Designing a minibinder for a CI family protein

The target is a CI family protein from Enterobacterales, possibly a single domain of it.

Target sequence: MKFQGGESAVQRLMQAYGFTMKKQLGDHLGAGTGTISTWVKRDYFPGEAIVKCALETGASLEWLATGENGYDAKSISPGKKNILSVPKKILKKGILEDCGTYFLDLDSIDRTVVDPIYIVKDEISWLFDKKIEQVIDGTWLLKKGDVVEVSDMKILPRDELLIKDIVWPKDDIDILGMLIFTQINET

Starting binder, 65 residues: MKRIRREYHLPDGTVEAILYIYEDGRARLEWRDPRGRPRTREVDSAVVVDERTGFPSIFIRRRRR

This is the structural model for those sequences.
């Protein structure tokens, strides 16, 4: 395995970050304008920058270091930063437990999200937005007392809500998230 | 054959589109146009499996040709 420095390494870093100017790369890395030029001139292998880029962008460390095995064009478009880190939770017995991070491709959804959360229960998962614009009939992430659930909800007169055939005062229900998509693992 | 079905919802809960994602990385988006005619589009995807839950994180990559 041979590491490739200099101009080609700088170009791979720029491609992974989506920069078109070496100044952008220098600014991002906290390097002076002359530092990037020096790397090119001396065919320098910028190992710290390559590790940082792999961690920040998800680009292949091997590709960044060697130029081999190519950038995986099927995963992320070059020059496009459209991946959002979303909190991932498992819903168990009415309680949300932290389960790391879901990486959301914003190109896979056709509307603006503000504060998304990804919820998993059994073979189903959902993307919700915690920014609630308007409450209407539909499926919502709800908290009934101390119990969190995903349920269909209908709005009734006099500040009441119908959830699973039971009428609730609206003040007893916290509406936590608006549904964006449902995802089902089919066999 | 394993398949993941993603349903995109309008605010009122109705399904506006369905994305099917297959084990080989192919994906197909299905929807209806304003006249109610079925439409489909092949898309690329990347799938990362969360070993703890078995539920994948999915990256969808648009291809423009």
């Amino acid at each position: 395995m041979k590491f490739q420095g200099g101009e080609s390494a700088v170009q791979r870093l720029m491609q992974a970050y989506g920069f078109t100017m070496k100044k952008q790369l220098g600014d991002h890395l906290g390097a002076g304008t002359g530092t990037i030029s020096t790397w090119v001139k001396r065919d320098y292998f910028p190992g710290e920058a390559i590790v940082k880029c792999a961690l920040e962008t998800g680009a292949s460390l091997e590709w960044l270091a060697t130029g081999e095995n190519g950038y995986d064009a099927k995963s992320i478009s070059p020059g496009k930063k459209n991946i959002l880190s979303v909190p991932k939770k498992i819903l168990k017995k009415g309680i949300l437990e932290d389960c790391g991070t879901y990486f959301l491709d914003l190109d896979s959804i056709d509307r603006t999200v503000v504060d998304p959360i990804y919820i998993v229960k059994d073979e189903i998962s959902w993307l919700f937005d915690k920014k609630i614009e308007q409450v209407i009939d539909g499926t919502w992430l709800l908290k009934k007392g101390d119990v969190v659930e995903v349920s269909d909800m209908k709005i009734l007169p006099r500040d009441e809500l119908l959830i699973k055939d039971i009428v609730w005062p609206k003040d007893d229900i916290d509406i936590l998230g608006m549904l964006i998509f449902t995802q089902i693992n089919e066999t | 054959m394993k398949r993941i079905r993603r349903e995109y919802h309008l605010p009122d809960g109705t399904v506006e589109a369905i994305l099917y994602i297959y084990e080989d990385g192919r994906a197909r988006l299905e929807w209806r146009d304003p006249r109610g005619r079925p439409r489909t589009r092949e898309v690329d995807s990347a799938v990362v499996v969360d070993e703890r839950t078995g539920f994948p994180s999915i990256f969808i990559r648009r291809r423009r040709r």

The site centres on the target's L179 to E186, which pair backbone to backbone with the binder's first strand. The binder's sixth strand and nearby loops reach the target's Y102, F103, D105 and D107. All structures and binding effects here are predictions from computer models, not measurements.

Each round alters the template, the best design so far. Changed residues are the binder's, and the residues they touch are the target's.

1. What comes of E to M at position 7? This first-strand glutamate makes a backbone hydrogen bond with T182. Result: the modelled interaction gets stronger, and this becomes the template. The pose shifts, and M7 keeps the bond while resting against T182 and I184. A nonpolar side chain probably suits that surface better than a charged one.

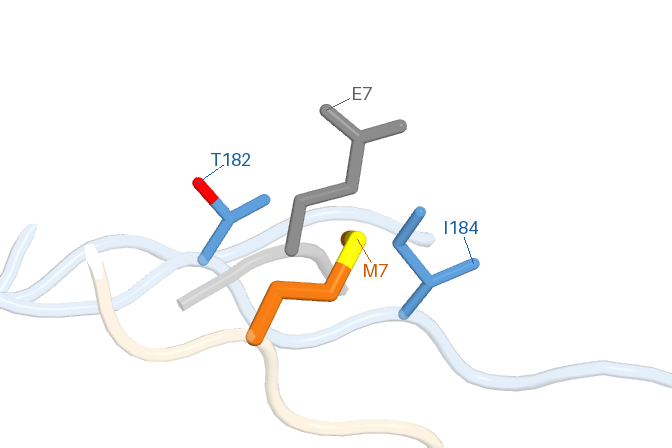
E to M at position 7 beside T182 and I184, with the old side chain gray, the new one orange and target residues blue. These views use one predicted model apiece and draw its polar contacts as dashes; the description keeps to bonds found in a majority of the models.

2. How about P to L at position 56, I to F at 60 and R to M at 61, all in the sixth strand? P56 grazes Y102, I60 contacts S108 and hydrogen-bonds through its backbone to K80 and D105, and R61 has no steady partner. Result: predicted binding weakens. F60 loses both bonds, a possible cause, while L56 and M61 add little.

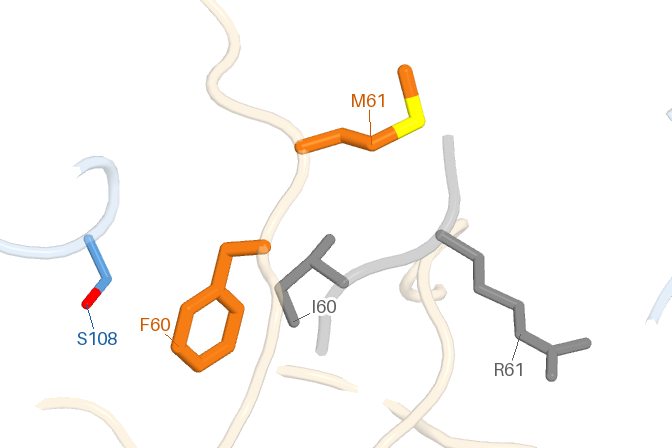
I to F at position 60 and R to M at 61 near S108, with the old binder overlaid on the new pose.

3. What happens with R to Y at position 62? This loop arginine forms a salt bridge with D107. Result: the modelled interaction gets much weaker. The pose shifts and tyrosine finds no lasting contact, so the likely cost is losing the hold on D107 with nothing in return.

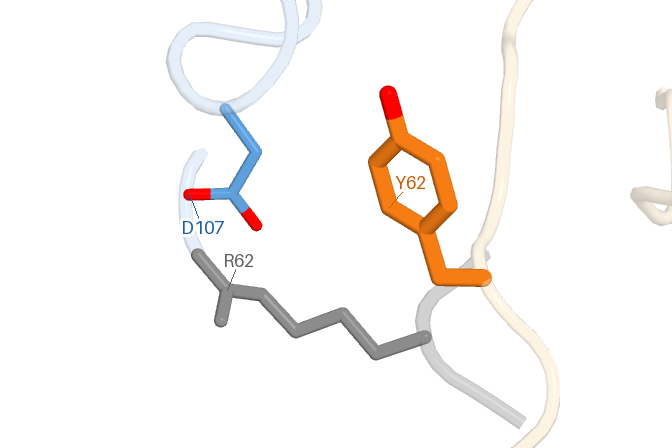
R to Y at position 62, shown with D107.

4. Take K to R at position 2 and R to I at 6: what follows? K2 lies against T187, while R6 touches F181 and hydrogen-bonds to Y102, S108 and Q183. Result: computed binding is far stronger, and both changes enter the template. R2 still meets T187, and I6 touches only Q183, but the binder's R3 gains backbone bonds to T187. The smaller, strand-favoring isoleucine may let the strands pair further, though neither change is tested alone.

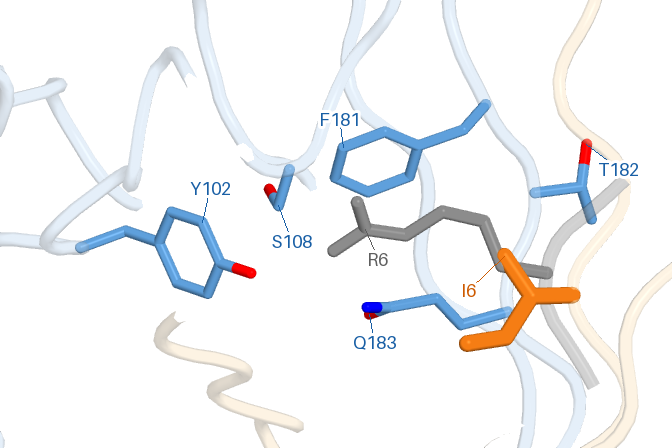
R to I at position 6 among Y102, S108, F181 and Q183.

5. What about I to L at position 6 with M to I at 7? I6 rests on Q183, and M7 touches and bonds to T182. Result: a much weaker modelled interaction. Both replacements keep those contacts, but the pose moves, and the binder's R2 leaves T187 and its F55 leaves I90 and K121. Side-chain shape may govern how the strand sits.

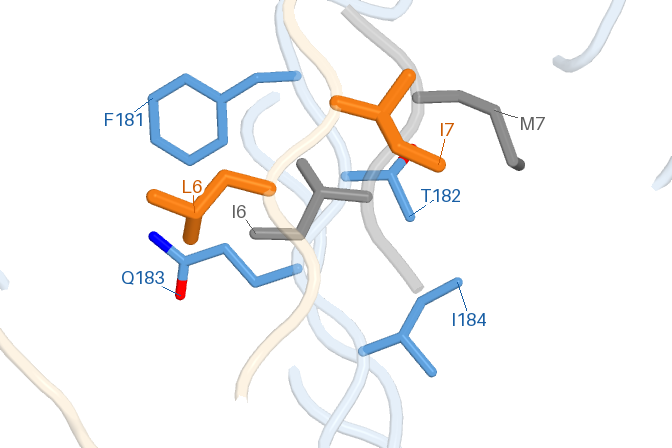
I to L at position 6 and M to I at 7, along F181 to I184.

6. How do L to F at position 10, R to E at 52 and R to L at 62 fare? L10 touches D110 and R111, and R52 has no regular partner. R62 now lies against D107, with a backbone bond to D105. Result: the modelled interaction gets stronger, and all three join the template. F10 rests on R111, E52 stays free, and L62 keeps arginine's contacts while adding S108. That extra packing may help, but the credit cannot be divided.

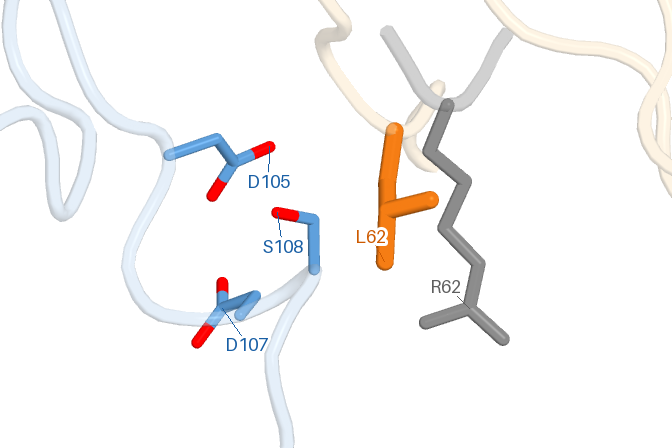
R to L at position 62 beside D105, D107 and S108.

7. What do M to E at position 1 and I to T at 6 bring? M1, at the chain's tip, brushes T187, and I6 lies on Q183. Result: predicted binding falls sharply. T6 adds a hydrogen bond to Q183 and touches F181, yet the binder's R3 loses its bonds to T187 and its F10 leaves R111. Its E16 also nears the like-charged D110. The shifted pose probably costs more than the new bond returns.

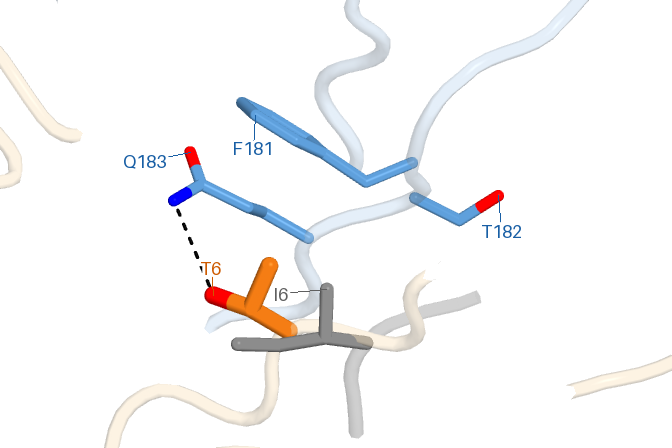
I to T at position 6 near F181, T182 and Q183, with the old binder overlaid on the new pose.

8. How does the model respond to I to Y at position 58 and R to K at 61? I58 touches Q183, and its backbone bonds to Y102, Y118 and Q183. R61 skims Y17, I83 and D105. Result: the interaction is computed to be much weaker. Y58 keeps those bonds and adds one to N185, and K61 meets the target's L55. The binder's R2, D50 and F55 each lose a contact, perhaps to accommodate the bulky ring.

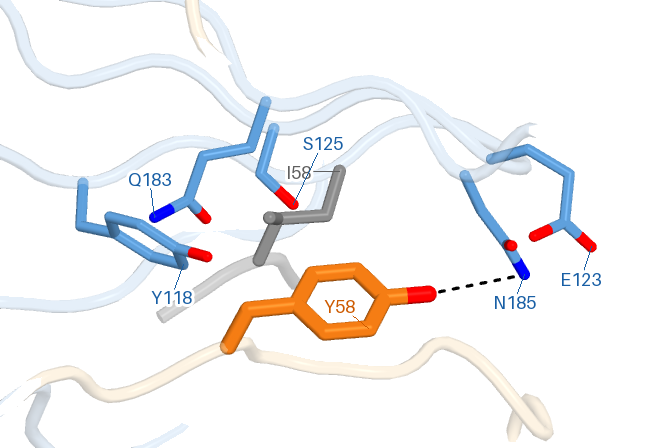
I to Y at position 58 among Y118, S125, Q183 and N185.

9. What of E to P at position 23 and R to K at 63? Both sit in loops without a steady target contact. Result: the modelled interaction is about the same, and the template stays. P23 remains free and K63 only grazes K81, so these positions probably contribute little.

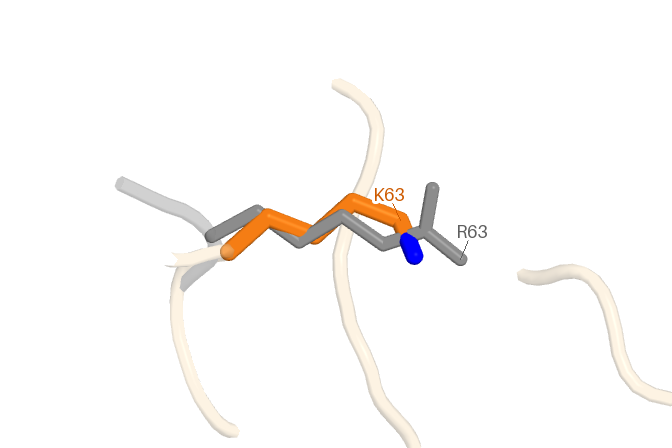
R to K at position 63, with the old binder overlaid on the new pose and no target residue close enough to draw.

10. Consider R to K at position 2, R to Y at 3 and E to Q at 51: what happens? R2 touches T187, R3 pairs with the backbone of E186 and T187 and forms a salt bridge with E186, and E51 is free. Result: predicted binding is far weaker, with no reliable placement of the binder. Removing the charge that faces E186 is a plausible cause, but there are no dependable contacts to check.

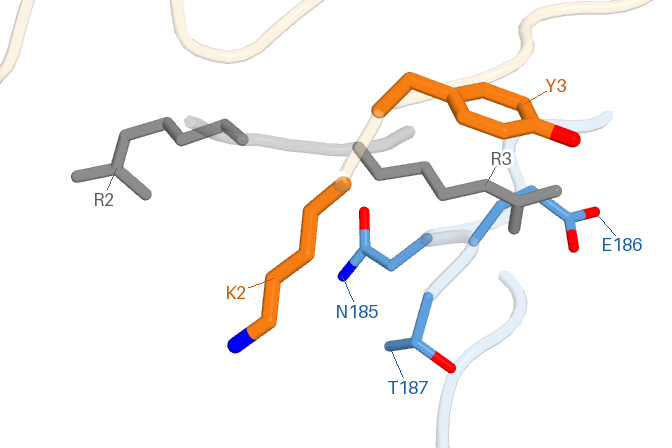
R to K at position 2 and R to Y at 3, shown with N185, E186 and T187.

11. What does M to I at position 7 do alone? M7 bonds to the T182 backbone and rests on T182 and I184. Result: little changes in the modelled interaction, so methionine stays. I7 keeps only the backbone bond, suggesting that methionine's packing is dispensable. This points to leucine at 6, or the combination, as the trouble in round 5, although the template then was different.

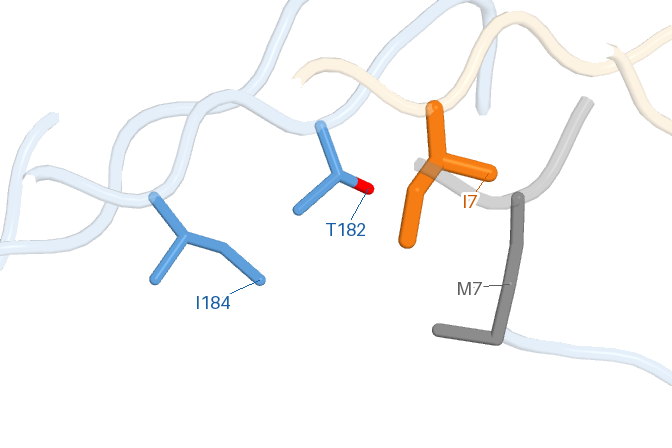
M to I at position 7 beside T182 and I184.

12. And V to Q at position 48 with L to K at 62? V48, in the fifth strand, brushes Q11. L62 touches D107 and S108, with a backbone bond to D105. Result: the modelled interaction gets weaker. Q48 only skims K88, T101 and F103, and K62 loses all steady contact. Positive charge alone seems insufficient to hold this loop near D107.

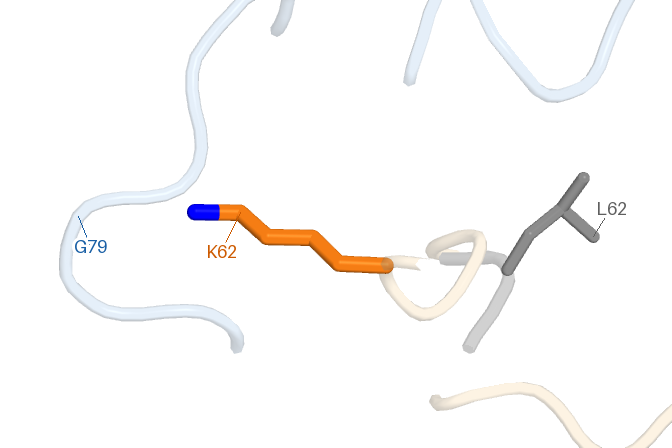
L to K at position 62 with G79, the old binder overlaid on the new pose.

13. What is the effect of E to P at position 23 by itself? This loop glutamate has no regular target partner. Result: predicted binding holds roughly level, and the template is kept. Proline finds no partner either. As in round 9, the binder's R2 slips off T187, so that contact appears minor.

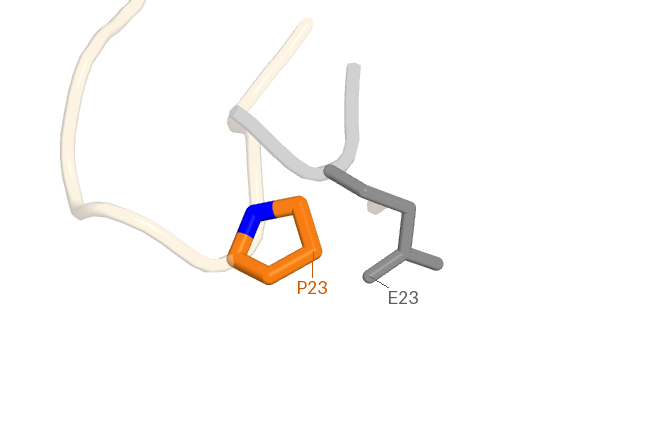
E to P at position 23, with no target residue close enough to draw.

14. How about I to V at position 4, R to P at 5 and V to F at 48? I4 touches Q183, and V48 grazes Q11. R5 pairs with the I184 backbone and forms a salt bridge with E186. Result: computed binding weakens greatly, and the binder has no trustworthy position. Proline is the likeliest cause, since it lacks the backbone NH used in strand pairing and removes the charge.

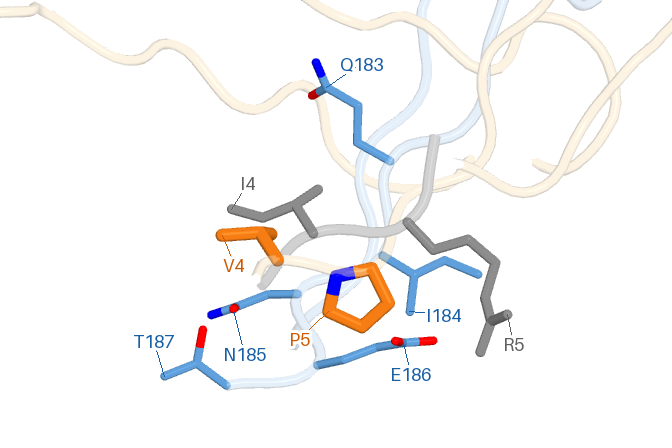
I to V at position 4 and R to P at 5 along Q183 to T187, with the variant overlaid on the template's pose.

15. What follows from M to T at position 7 and H to P at 9? M7 contacts T182 and I184. H9 lies across L179 to F181, pairs with the I180 backbone, and bonds to R111 and T182. Result: the modelled interaction gets much weaker. T7 retains just its backbone bond, and P9 touches only L179. Proline probably unfastens this end of the paired strands.

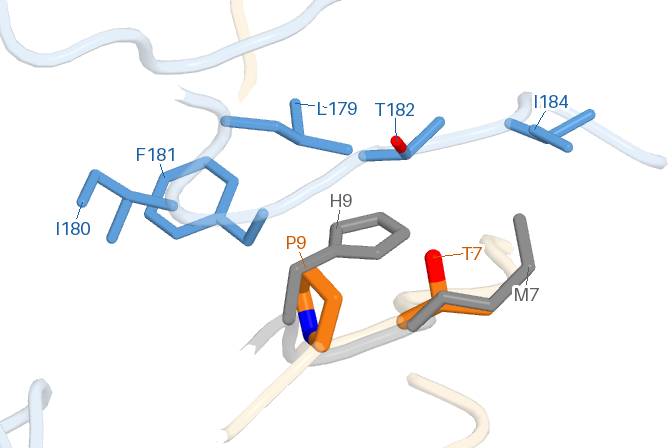
M to T at position 7 and H to P at 9 beside L179 to T182 and I184.

16. Where do R to T at position 5, I to F at 58 and F to L at 59 lead? R5 holds I184 and E186, I58 makes backbone bonds to Y102, Y118 and Q183, and F59 rests on F103. Result: a large drop in predicted binding. T5 trades the salt bridge for a hydrogen bond, F58 loses its backbone bonds, and L59 touches I83 and F103. Either loss could be responsible.

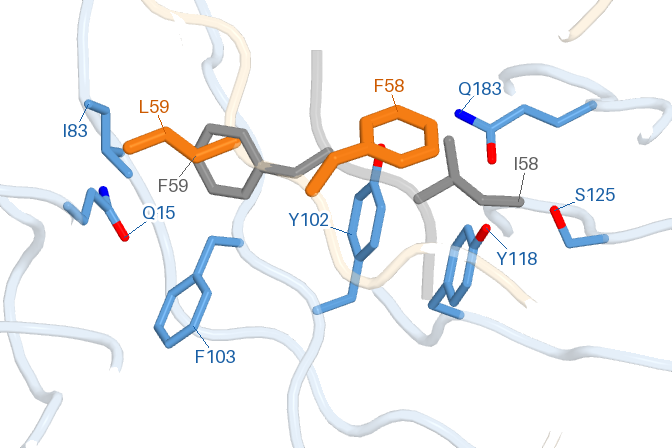
I to F at position 58 and F to L at 59 near I83, Y102, F103, Y118 and Q183.

17. What happens with I to Q at position 4 and I to T at 6? Both isoleucines rest on Q183. Result: the modelled interaction is far weaker. Both replacements hydrogen-bond to Q183, and Q4 also to N185, but the binder's R3 and F10 lose the same contacts as in round 7. That repetition implicates the shared threonine.

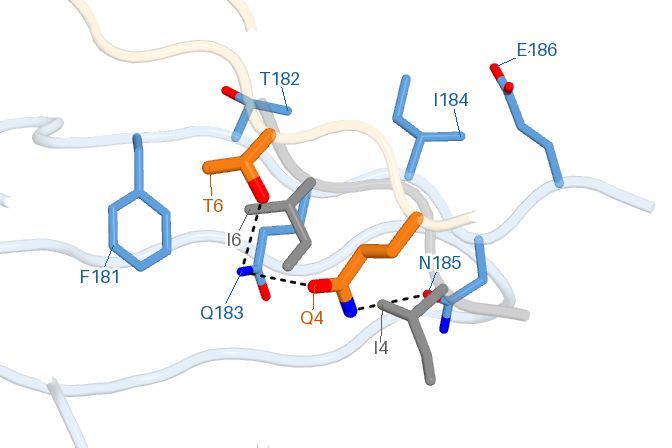
I to Q at position 4 and I to T at 6, along F181 to E186.

The best design is the template from round 6, with a confidently modelled interface and far stronger predicted binding than the start. It carries R2, I6, M7, F10, E52 and L62.

Final sequence: MRRIRIMYHFPDGTVEAILYIYEDGRARLEWRDPRGRPRTREVDSAVVVDEETGFPSIFIRLRRR

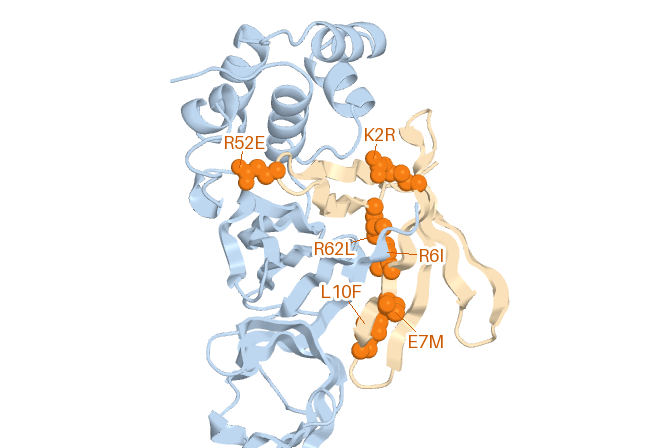
The final complex, with the target pale blue, the binder pale orange and side chains that differ from the start as orange spheres.

The predictions favor a binder whose positions 3 to 9 pair without interruption along the target's I180 to T187. That strand does best with arginines at 3 and 5 facing the target's E186, isoleucines at 4 and 6 against its Q183, methionine or isoleucine at 7, and histidine at 9. Elsewhere, the favored binder has I58 with its backbone bonded to the target, F55 and F59 packed on the target's I90 and F103, and L62 against its D107 and S108.

The predictions argue against tyrosine at 62 and, from combined changes only, against proline in the pairing strand, threonine or leucine at 6, aromatic rings at 58 and lysine at 62. Added side-chain hydrogen bonds do not appear to compensate for disturbing the way the strands sit together.